Engineer: The target is a P-II family nitrogen regulator from a Mollicutes bacterium, possibly just one domain of it: MNNSKEYDLIVVIVKNGISEKVVKVAREVGASGSTVIKGRGSSVHETAKILGMPIEPEKEIILMVVEKKDADNVLKEIVDKAELNKSGVGIGFVLDVEKVVGMNCDKYED
The starting antibody Fv, numbered sequentially along each chain, is: VH: QVQLQESGPGLVEPSGTLSLTCAVSGGSISGGYFWTWVRQTPGTGLEWIGEILSSGLTNYNPSLKSRVTISVDKSKNQFSLKLSSVIAADTAAYYCARRNVKTSKIDYWGQGTLVTVSS VL: DIQMTQSPSSLSASVGDRVSITCRASQNIGNDLNWYQQKPGKAPKLLINAANTRQSGVPSRVSGSGSGTDFTLTISSLQSEDFATYYCQQGYSYPLTFGQGTKVEIK

The two are predicted to dock like this:
């Protein structure tokens, strides 16, 4: 079998409420699907407080498996349109996928 | 049906700038597609030059990257190509086209326009 | 860059003949291979996407096959409108690259 495509995993971690924008932006540049997970983040810097009690920021984690060729386009668009370079919005990174199963060749066209 | 049409000067002096515009009709410049420039010569065949999303994201052929600028004007439903510091080898038929982001297929092409770099 | 090499560079054939054109990629590109037809003075026209998926309006006599590095376009019974130059194009990685073309001429 000589025909495997190479894939990357894009991970984007953002403040609660931003994942919908991330997913929308990613879909426009070739990410066909995503998984959103809720989580909590902790910072080494000062934690915001209300009435002397710390507020633990909730985060959303977006996982997207994309073809390797598309990963740079997807990340660049997310950084730009979801404004990840602004303070406190989130982070994104790309991992190589060594092996993948369950991927099919279905691609959506509008 | 989406239609694409190239326009611009057909003759460019060496060291000058090749400048072309592609008008899109029958559809709008929108997400899901790269708006693409391809050129063709008997010597180099078909060569992908570069592309742009409606958002402004660009990808360029590394062989041309230092000389190429592609831009989009959504209000005019047009995208454009500039190639600076042209040489005789840049003489070619230039096509604008639409490439599907997901499938990489180039499904609509303009009719092409010949640009000659005078020697 | 992924180099795409077509064989033959040209061929002569008669109406009704079966013709095959091959395209070889310099590395594994999965099924990320498109085929185009170009007639003189015209832009290329997409025929086949993803190695074997026929585009709307393309007759069933035109088919694509292959994966990995070796791909074939087959026209099972050549018609007068099939005399043209055919190109393959890989969509696997940047820069996108085309084969040098195969000219199918009337005998």
């Amino acid at each position: 079998m000589n025909n495997s495509k190479e894939y990357d995993l894009i991970v984007v971690i953002v403040k609660n409420g931003i994942s919908e924008k991330v997913v929308k932006v990613a879909r426009e540049v070739g990410a066909s699907g995503s998984t959103v997970i809720k989580g909590r983040g902790s910072s080494v810097h000062e934690t915001a407080k209300i009435l002397g009690m710390p507020i633990e920021p909730e985060k959303e984690i977006i996982l997207m498996v994309v073809e390797k060729k598309d990963a740079d386009n997807v990340l660049k668009e997310i950084v730009d349109k979801a404004e990840l370079n602004k303070s406190g919005v989130g982070i994104g990174f790309v991992l190589d996928v060594e092996k993948v199963v369950g991927m099919n060749c279905d691609k959506y066209e509008d | 049906q989406v239609q694409l049409q190239e326009s611009g000067p057909g003759l460019v002096e060496p060291s000058g700038t090749l400048s072309l515009t592609c008008a899109v009709s029958g559809g709008s410049i929108s997400g899901g597609y790269f708006w693409t420039w391809v050129r063709q010569t008997p010597g180099t065949g078909l060569e992908w030059i570069g592309e742009i999303l409606s958002s402004g994201l660009t990808n360029y052929n590394p062989s041309l990257k230092s000389r190429v600028t592609i831009s989009v004007d959504k209000s005019k439903n047009q995208f454009s190509l500039k190639l600076s510091s042209v040489i005789a080898a840049d003489t070619a038929a230039y096509y604008c086209a639409r490439r599907n982001v997901k499938t990489s297929k180039i499904d609509y092409w303009g009719q092409g326009t010949l640009v000659t770099v005078s020697s | 860059d992924i180099q795409m090499t077509q064989s033959p560079s040209s061929l002569s054939a008669s109406v009704g003949d079966r013709v095959s054109i091959t395209c070889r990629a310099s590395q594994n590109i999965g099924n990320d291979l498109n085929w185009y037809q170009q007639k003189p003075g015209k832009a290329p026209k997409l025929l086949i996407n993803a190695a074997n998926t026929r585009q709307s309006g393309v007759p069933s006599r035109v088919s694509g096959s292959g994966s990995g590095t070796d791909f074939t376009l087959t026209i099972s019974s050549l018609q007068s409108e099939d005399f043209a130059t055919y190109y393959c194009q890989q969509g696997y990685s940047y820069p996108l690259t085309f084969g040098q073309g195969t000219k199918v001429e009337i005998k």

Analyst: Every structure and binding outcome here is a computational prediction, and none comes from an assay.

Engineer: The first round is light-chain T53N, in CDR-L2, where the threonine has no lasting target contact. Is binding up, down or flat?

Analyst: Up, by prediction, so this becomes the baseline. The asparagine lies against target Y108. Nearby, light-chain A50 and N52 also engage Y108, and light-chain N49 hydrogen-bonds to the target K107 backbone. The swap seems to help the whole loop settle against the target's tail.

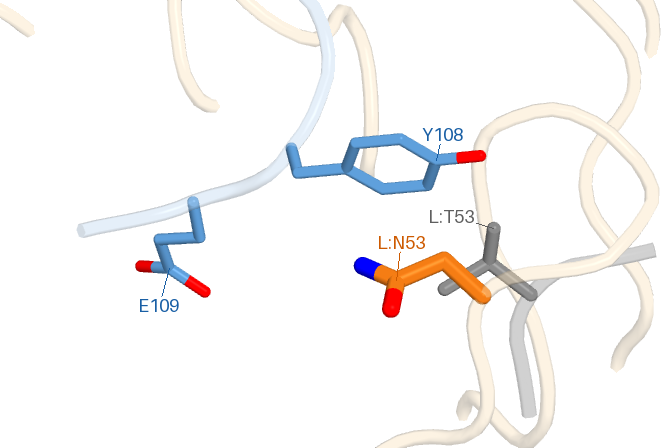
Light-chain T53N is shown with target Y108 and E109, with the old side chain gray, the new one orange and target residues blue. Each close-up shows one of several predicted models, with close polar atoms joined by dashes; a bond that most other predictions lack is treated as absent in the text.

Engineer: Light-chain N31, in CDR-L1, hydrogen-bonds to target K5. How would you describe the impact of N31Q?

Analyst: Negligible, most likely, and the baseline stays. The longer amide finds no stable partner, and two hydrogen bonds to target K107 and E6 disappear elsewhere. Those bonds apparently count for little here.

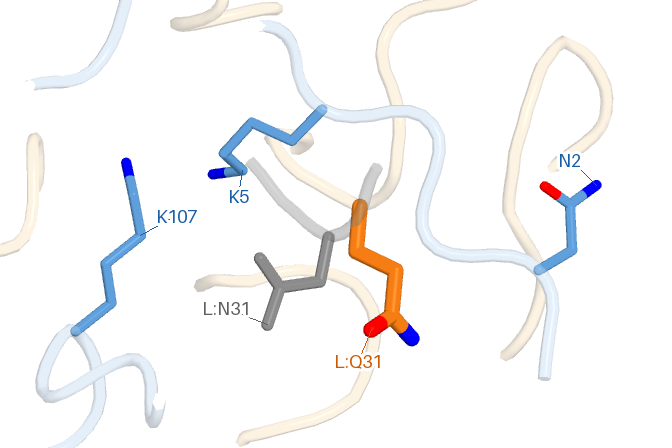
Light-chain N31Q is shown with target N2, K5 and K107.

Engineer: Heavy-chain L57, in CDR-H2, rests on target N73, K76 and E77. Is L57Q likely to strengthen binding?

Analyst: No, it probably weakens it greatly. The variant has no reliable pose to read contacts from. Leucine may suit this helix by covering the carbon-rich stems of its side chains, which a polar amide does less well.

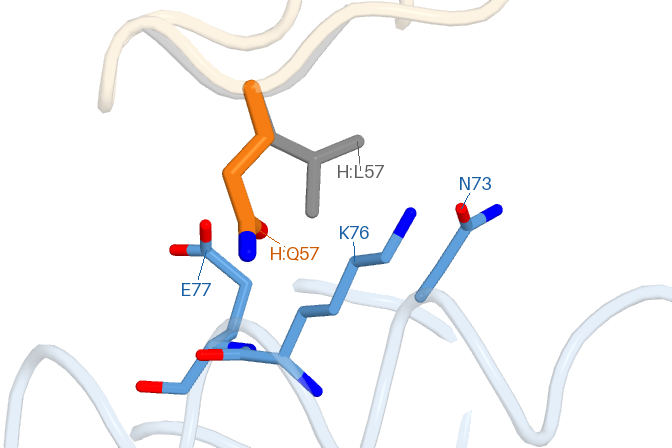
Heavy-chain L57Q is laid onto the earlier design's pose, with target N73, K76 and E77.

Engineer: Light-chain G30, in CDR-L1, only grazes target S4 and K5. Does binding rise after G30T?

Analyst: No, it is predicted to fall. Threonine touches and hydrogen-bonds to target K5, while light-chain N28 loses its bond to target S4. That trade doesn't clearly explain the drop.

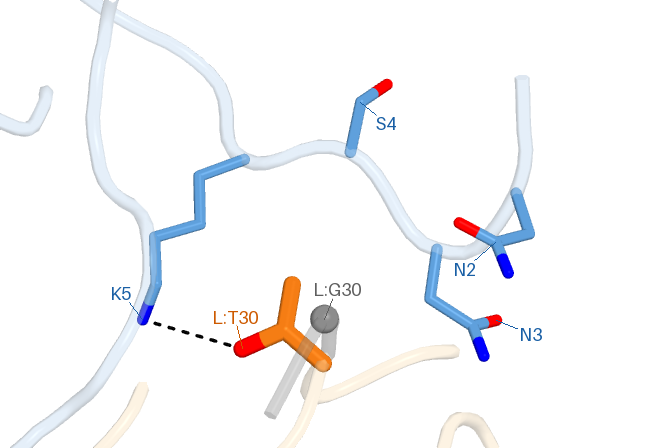
Light-chain G30T is shown with target N2, N3, S4 and K5.

Engineer: Next is light-chain N53F+G91D. N53 lies on target Y108, and the backbone of G91, in CDR-L3, hydrogen-bonds to target K69. Before I order it, does it hurt binding?

Analyst: Yes, predicted binding suffers badly, and no trustworthy pose emerges. Phenylalanine might crowd CDR-L2, or aspartate might bury a charge, but the two effects can't be separated.

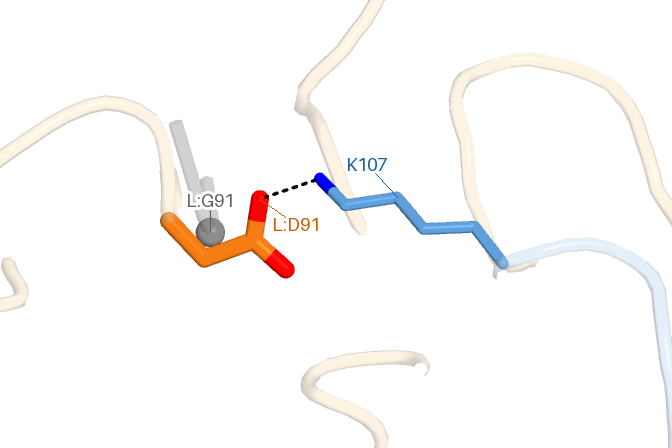
Light-chain G91D is shown with target K107.

Engineer: How does light-chain G30Y+L96W stack up against the baseline? G30 skims target S4 and K5, and L96, in CDR-L3, hardly reaches target K69.

Analyst: Ahead of it in predicted binding, so both swaps carry forward. Tyrosine spreads over target N3, S4 and K5, and tryptophan presses against target K69. Light-chain Y92 gains a hydrogen bond to target E6, though bonds to target S4, E28 and K107 go. The broad rings plausibly fill space the smaller residues leave empty, but neither can be credited alone.

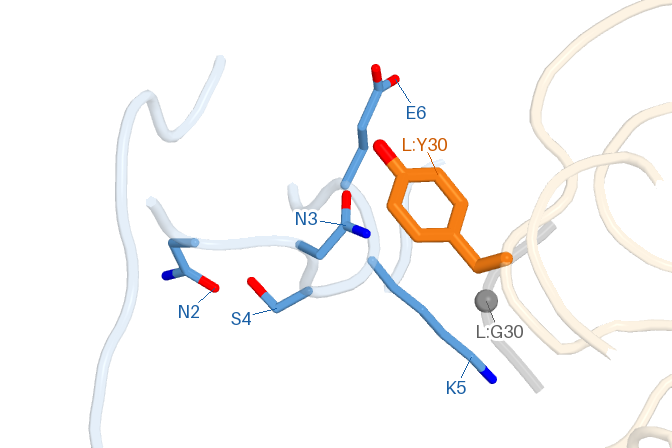
Light-chain G30Y is shown with target N2, N3, S4, K5 and E6.

Engineer: Now heavy-chain V101A+D107G with light-chain N31D. In CDR-H3, V101 sits on target V29 and D107 has no regular contact. Light-chain N31 hydrogen-bonds to target K5. Up, down or flat?

Analyst: Up, in the model, and all three join the baseline. The new aspartate forms a salt bridge with target K5. Alanine just brushes target E28, V29, G30 and D70, and glycine stays out of contact. Heavy-chain N100 now meets target D110, and light-chain Y30 bonds to target E6. Charge pairing is an appealing explanation, though the heavy-chain swaps could also help by reshaping their loop.

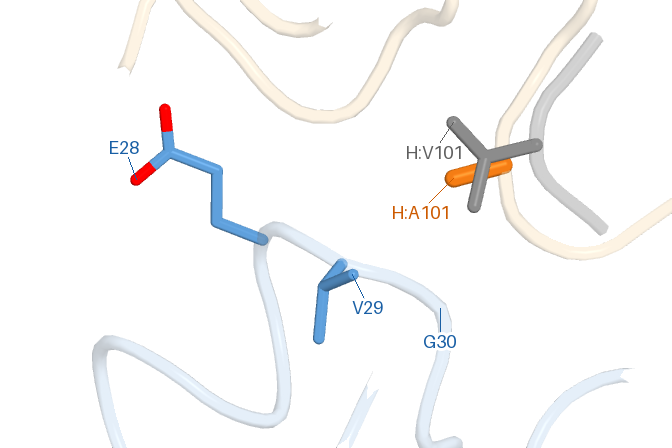
Heavy-chain V101A is shown with target E28, V29 and G30.

Engineer: Light-chain Y30 covers target N3 through E6 and hydrogen-bonds to E6. What impact does Y30R have?

Analyst: Negative, most likely. Arginine makes a salt bridge with target E6 but gives up the rest of that stretch, and light-chain D31 loses its bridge to target K5. One new charge pair apparently cannot repay those losses.

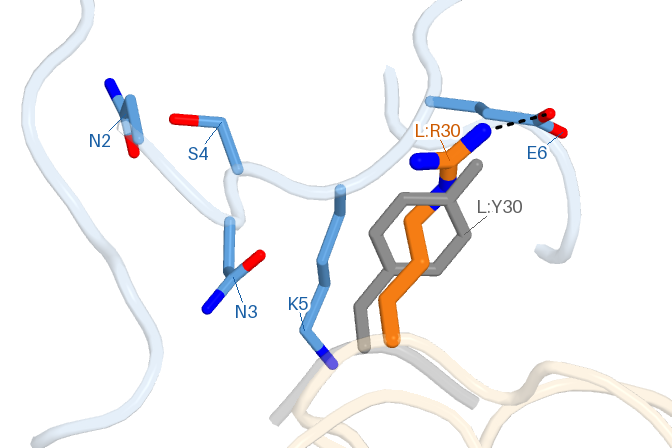
Light-chain Y30R is shown with target N2, N3, S4, K5 and E6.

Engineer: Take light-chain Y30R+D32Q. Y30 covers that same stretch, while D32 pairs with target K5 but sits near the like charge of target E67. Is this likely to strengthen binding?

Analyst: No, it probably weakens it. Arginine touches target S4 and K5 and pairs with E6, while glutamine only skims target E67 and K69. The repulsion is gone, but so are both light-chain aspartate bridges to target K5. In both arginine variants, the positive charge may be unsettling that lysine's pairing.

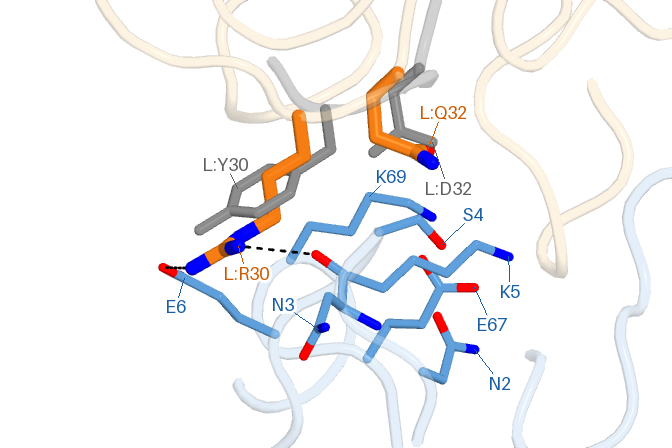
Light-chain Y30R+D32Q is shown with target N2, N3, S4, K5, E6, E67 and K69.

Engineer: Heavy-chain L53, in CDR-H2, nestles against target V29. Does binding rise after L53Y?

Analyst: No, the prediction falls sharply, with no dependable pose. Leucine against valine is a compact hydrophobic match, and tyrosine is probably too large for the space.

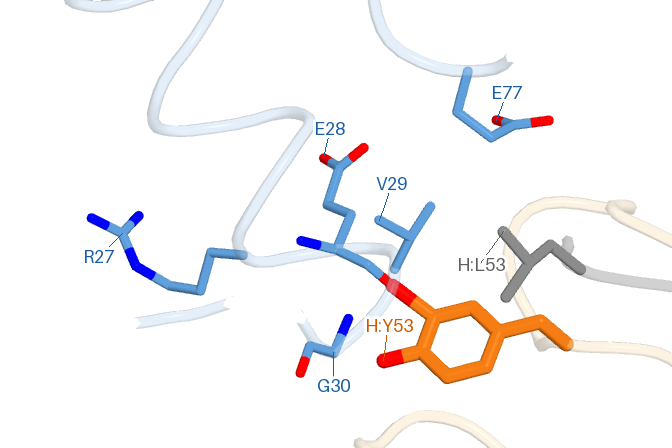
Heavy-chain L53Y is shown with target R27, E28, V29, G30 and E77.

Engineer: Consider heavy-chain S54N+K105I. S54, in CDR-H2, has no persistent contact. K105, in CDR-H3, bonds to the backbone of target K107 and E109 and pairs with target D110. Would ordering this cost me binding?

Analyst: No, it's predicted to be essentially neutral, so the baseline holds. Asparagine also stays clear, and isoleucine leans on target D110. Heavy-chain G32 regains a backbone bond to target E28 and light-chain D31 pairs with target K107, while heavy-chain S55 loses a bond to target K81. The gains may offset the lysine's lost bonds.

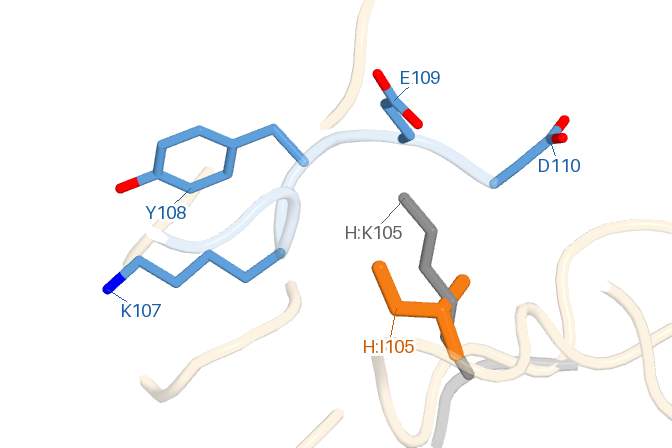
Heavy-chain K105I is shown with target K107, Y108, E109 and D110.

Engineer: How does light-chain L33V+G91T compare with the baseline? L33, in CDR-L1, has no sustained contact, and G91 now only brushes target K69.

Analyst: It comes out ahead in the predictions and becomes the baseline. Neither position gains a contact. Instead, heavy-chain G32 bonds to target E28, heavy-chain Y33 bonds to the target D110 backbone, and heavy-chain K102 pairs with target E109, while the heavy-chain S55 bond to target K81 goes. The effect looks indirect, perhaps a shift in how the loops sit together.

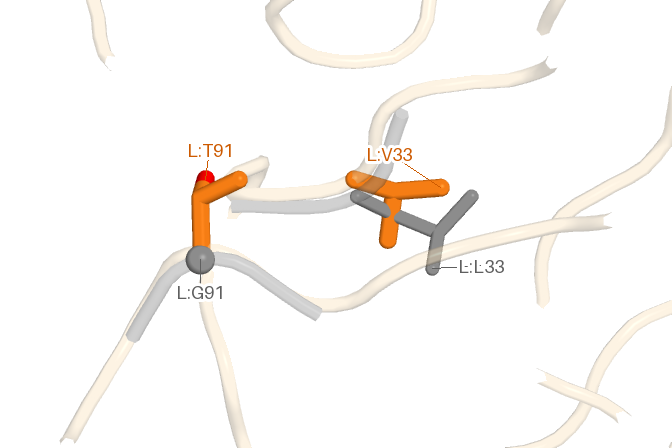
Light-chain L33V+G91T is shown, with no target residue close enough to be drawn.

Engineer: Heavy-chain G32, in CDR-H1, makes that backbone-to-backbone hydrogen bond with target E28. Up, down or flat after G32F?

Analyst: Down, as modelled. The ring lies across target R27, E28 and V29, but the backbone bond is lost. Heavy-chain L53 also leaves target E77, and heavy-chain R99 comes close to the like-charged target K69. The bulk probably nudges the heavy chain out of position.

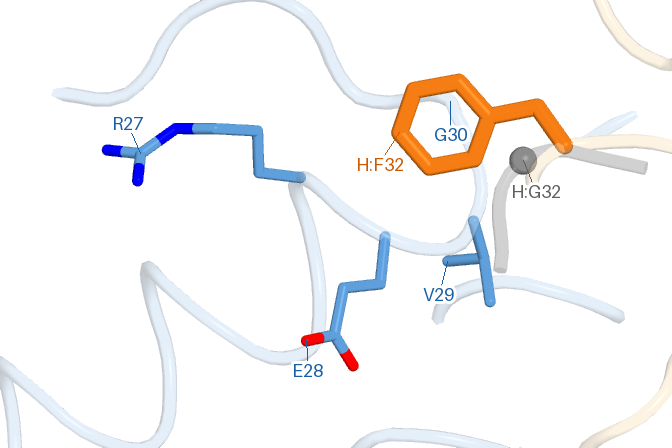
Heavy-chain G32F is shown with target R27, E28, V29 and G30.

Engineer: What is the impact of heavy-chain N100Q with light-chain Y94E? N100, in CDR-H3, touches target E109 and D110 and bonds to the D110 backbone. Y94, in CDR-L3, hydrogen-bonds to target N73.

Analyst: Strongly negative, most likely. Glutamine keeps hold of target D110 but not E109, and glutamate scarcely reaches target N73. Despite new bonds to target E109 and K69, heavy-chain G32, Y33 and L57 each lose a contact. The altered side-chain lengths may spoil the fit, though either swap could be responsible.

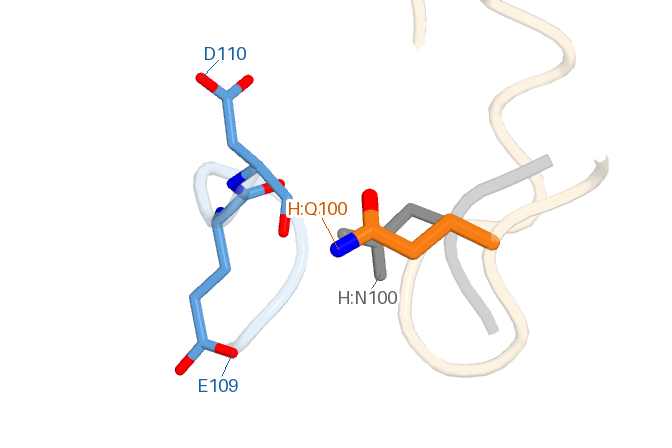
Heavy-chain N100Q is shown with target E109 and D110.

Engineer: Is heavy-chain K102T with light-chain Y30D likely to strengthen binding? K102, in CDR-H3, lies along target G30, S32 and D106 and pairs with target E109. Y30 covers target N3, S4 and K5.

Analyst: No, it probably weakens it a great deal. Threonine makes only glancing contacts and no salt bridge, aspartate touches only target K5, and the heavy-chain G32 bond to target E28 goes. Both replacements seem too short to cover the same ground, so the blame can't be assigned.

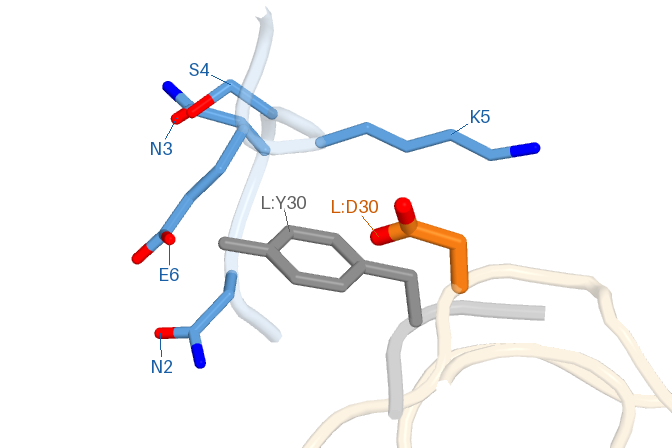
Light-chain Y30D is shown with target N2, N3, S4, K5 and E6.

Engineer: Does binding rise after heavy-chain N100T with light-chain D32N? N100 holds target E109 and D110, and D32 pairs with target K5 while sitting near target E67.

Analyst: No, it is expected to fall steeply. Threonine touches target D110 without the backbone bond, and asparagine loses the salt bridge. Heavy-chain G32, Y33 and T103 lose hydrogen bonds, and heavy-chain R99 nears target K69. New bonds to target D110 and K69 don't compensate. Weakening the grip on both ends of the target may explain it, but neither swap is isolated.

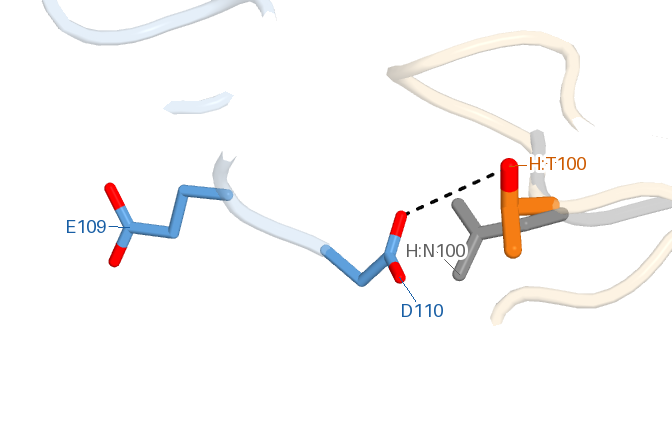
Heavy-chain N100T is shown with target E109 and D110.

Engineer: Which design is best overall?

Analyst: The one from round twelve, with far better predicted binding than the start and a confidently modelled interface. It carries heavy-chain V101A+D107G and light-chain G30Y+N31D+L33V+T53N+G91T+L96W: VH: QVQLQESGPGLVEPSGTLSLTCAVSGGSISGGYFWTWVRQTPGTGLEWIGEILSSGLTNYNPSLKSRVTISVDKSKNQFSLKLSSVIAADTAAYYCARRNAKTSKIGYWGQGTLVTVSS VL: DIQMTQSPSSLSASVGDRVSITCRASQNIYDDVNWYQQKPGKAPKLLINAANNRQSGVPSRVSGSGSGTDFTLTISSLQSEDFATYYCQQTYSYPWTFGQGTKVEIK

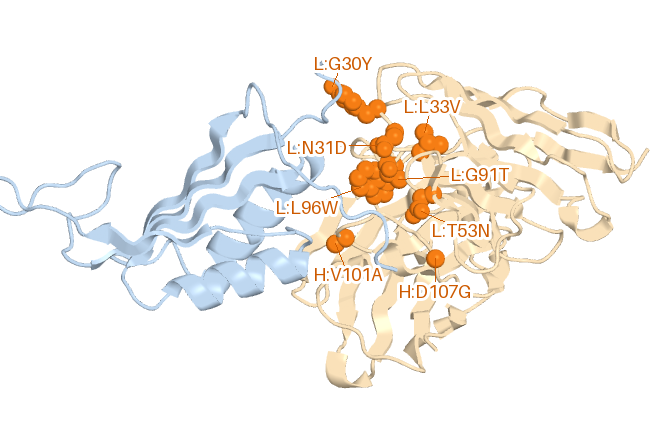
The whole final complex is shown with the target pale blue, the binder pale orange and the side chains that differ from the start as orange spheres.

Engineer: So what does this target want from a binder?

Analyst: At its N-terminus, the predictions favor a broad ring at light-chain 30 and aspartates at light-chain 31 and 32 to pair with target K5. Along its helices, they favor leucines at heavy-chain 53 and 57, glycine at heavy-chain 32 beside target E28, and light-chain Y94 and W96 against target N73 and K69. Its tail, K107 to D110, suits asparagines at light-chain 53 and heavy-chain 100 for backbone hydrogen bonds, and a long positive side chain at heavy-chain 102 for target E109. Several of these preferences rest on combined swaps and are less certain.

The predictions argue against large rings at heavy-chain 32 or 53, glutamine at heavy-chain 57, and threonine or arginine at light-chain 30. They also discourage trading the target K5 salt bridges for relief from target E67, as both variants that neutralize light-chain D32, each alongside another swap, fare worse.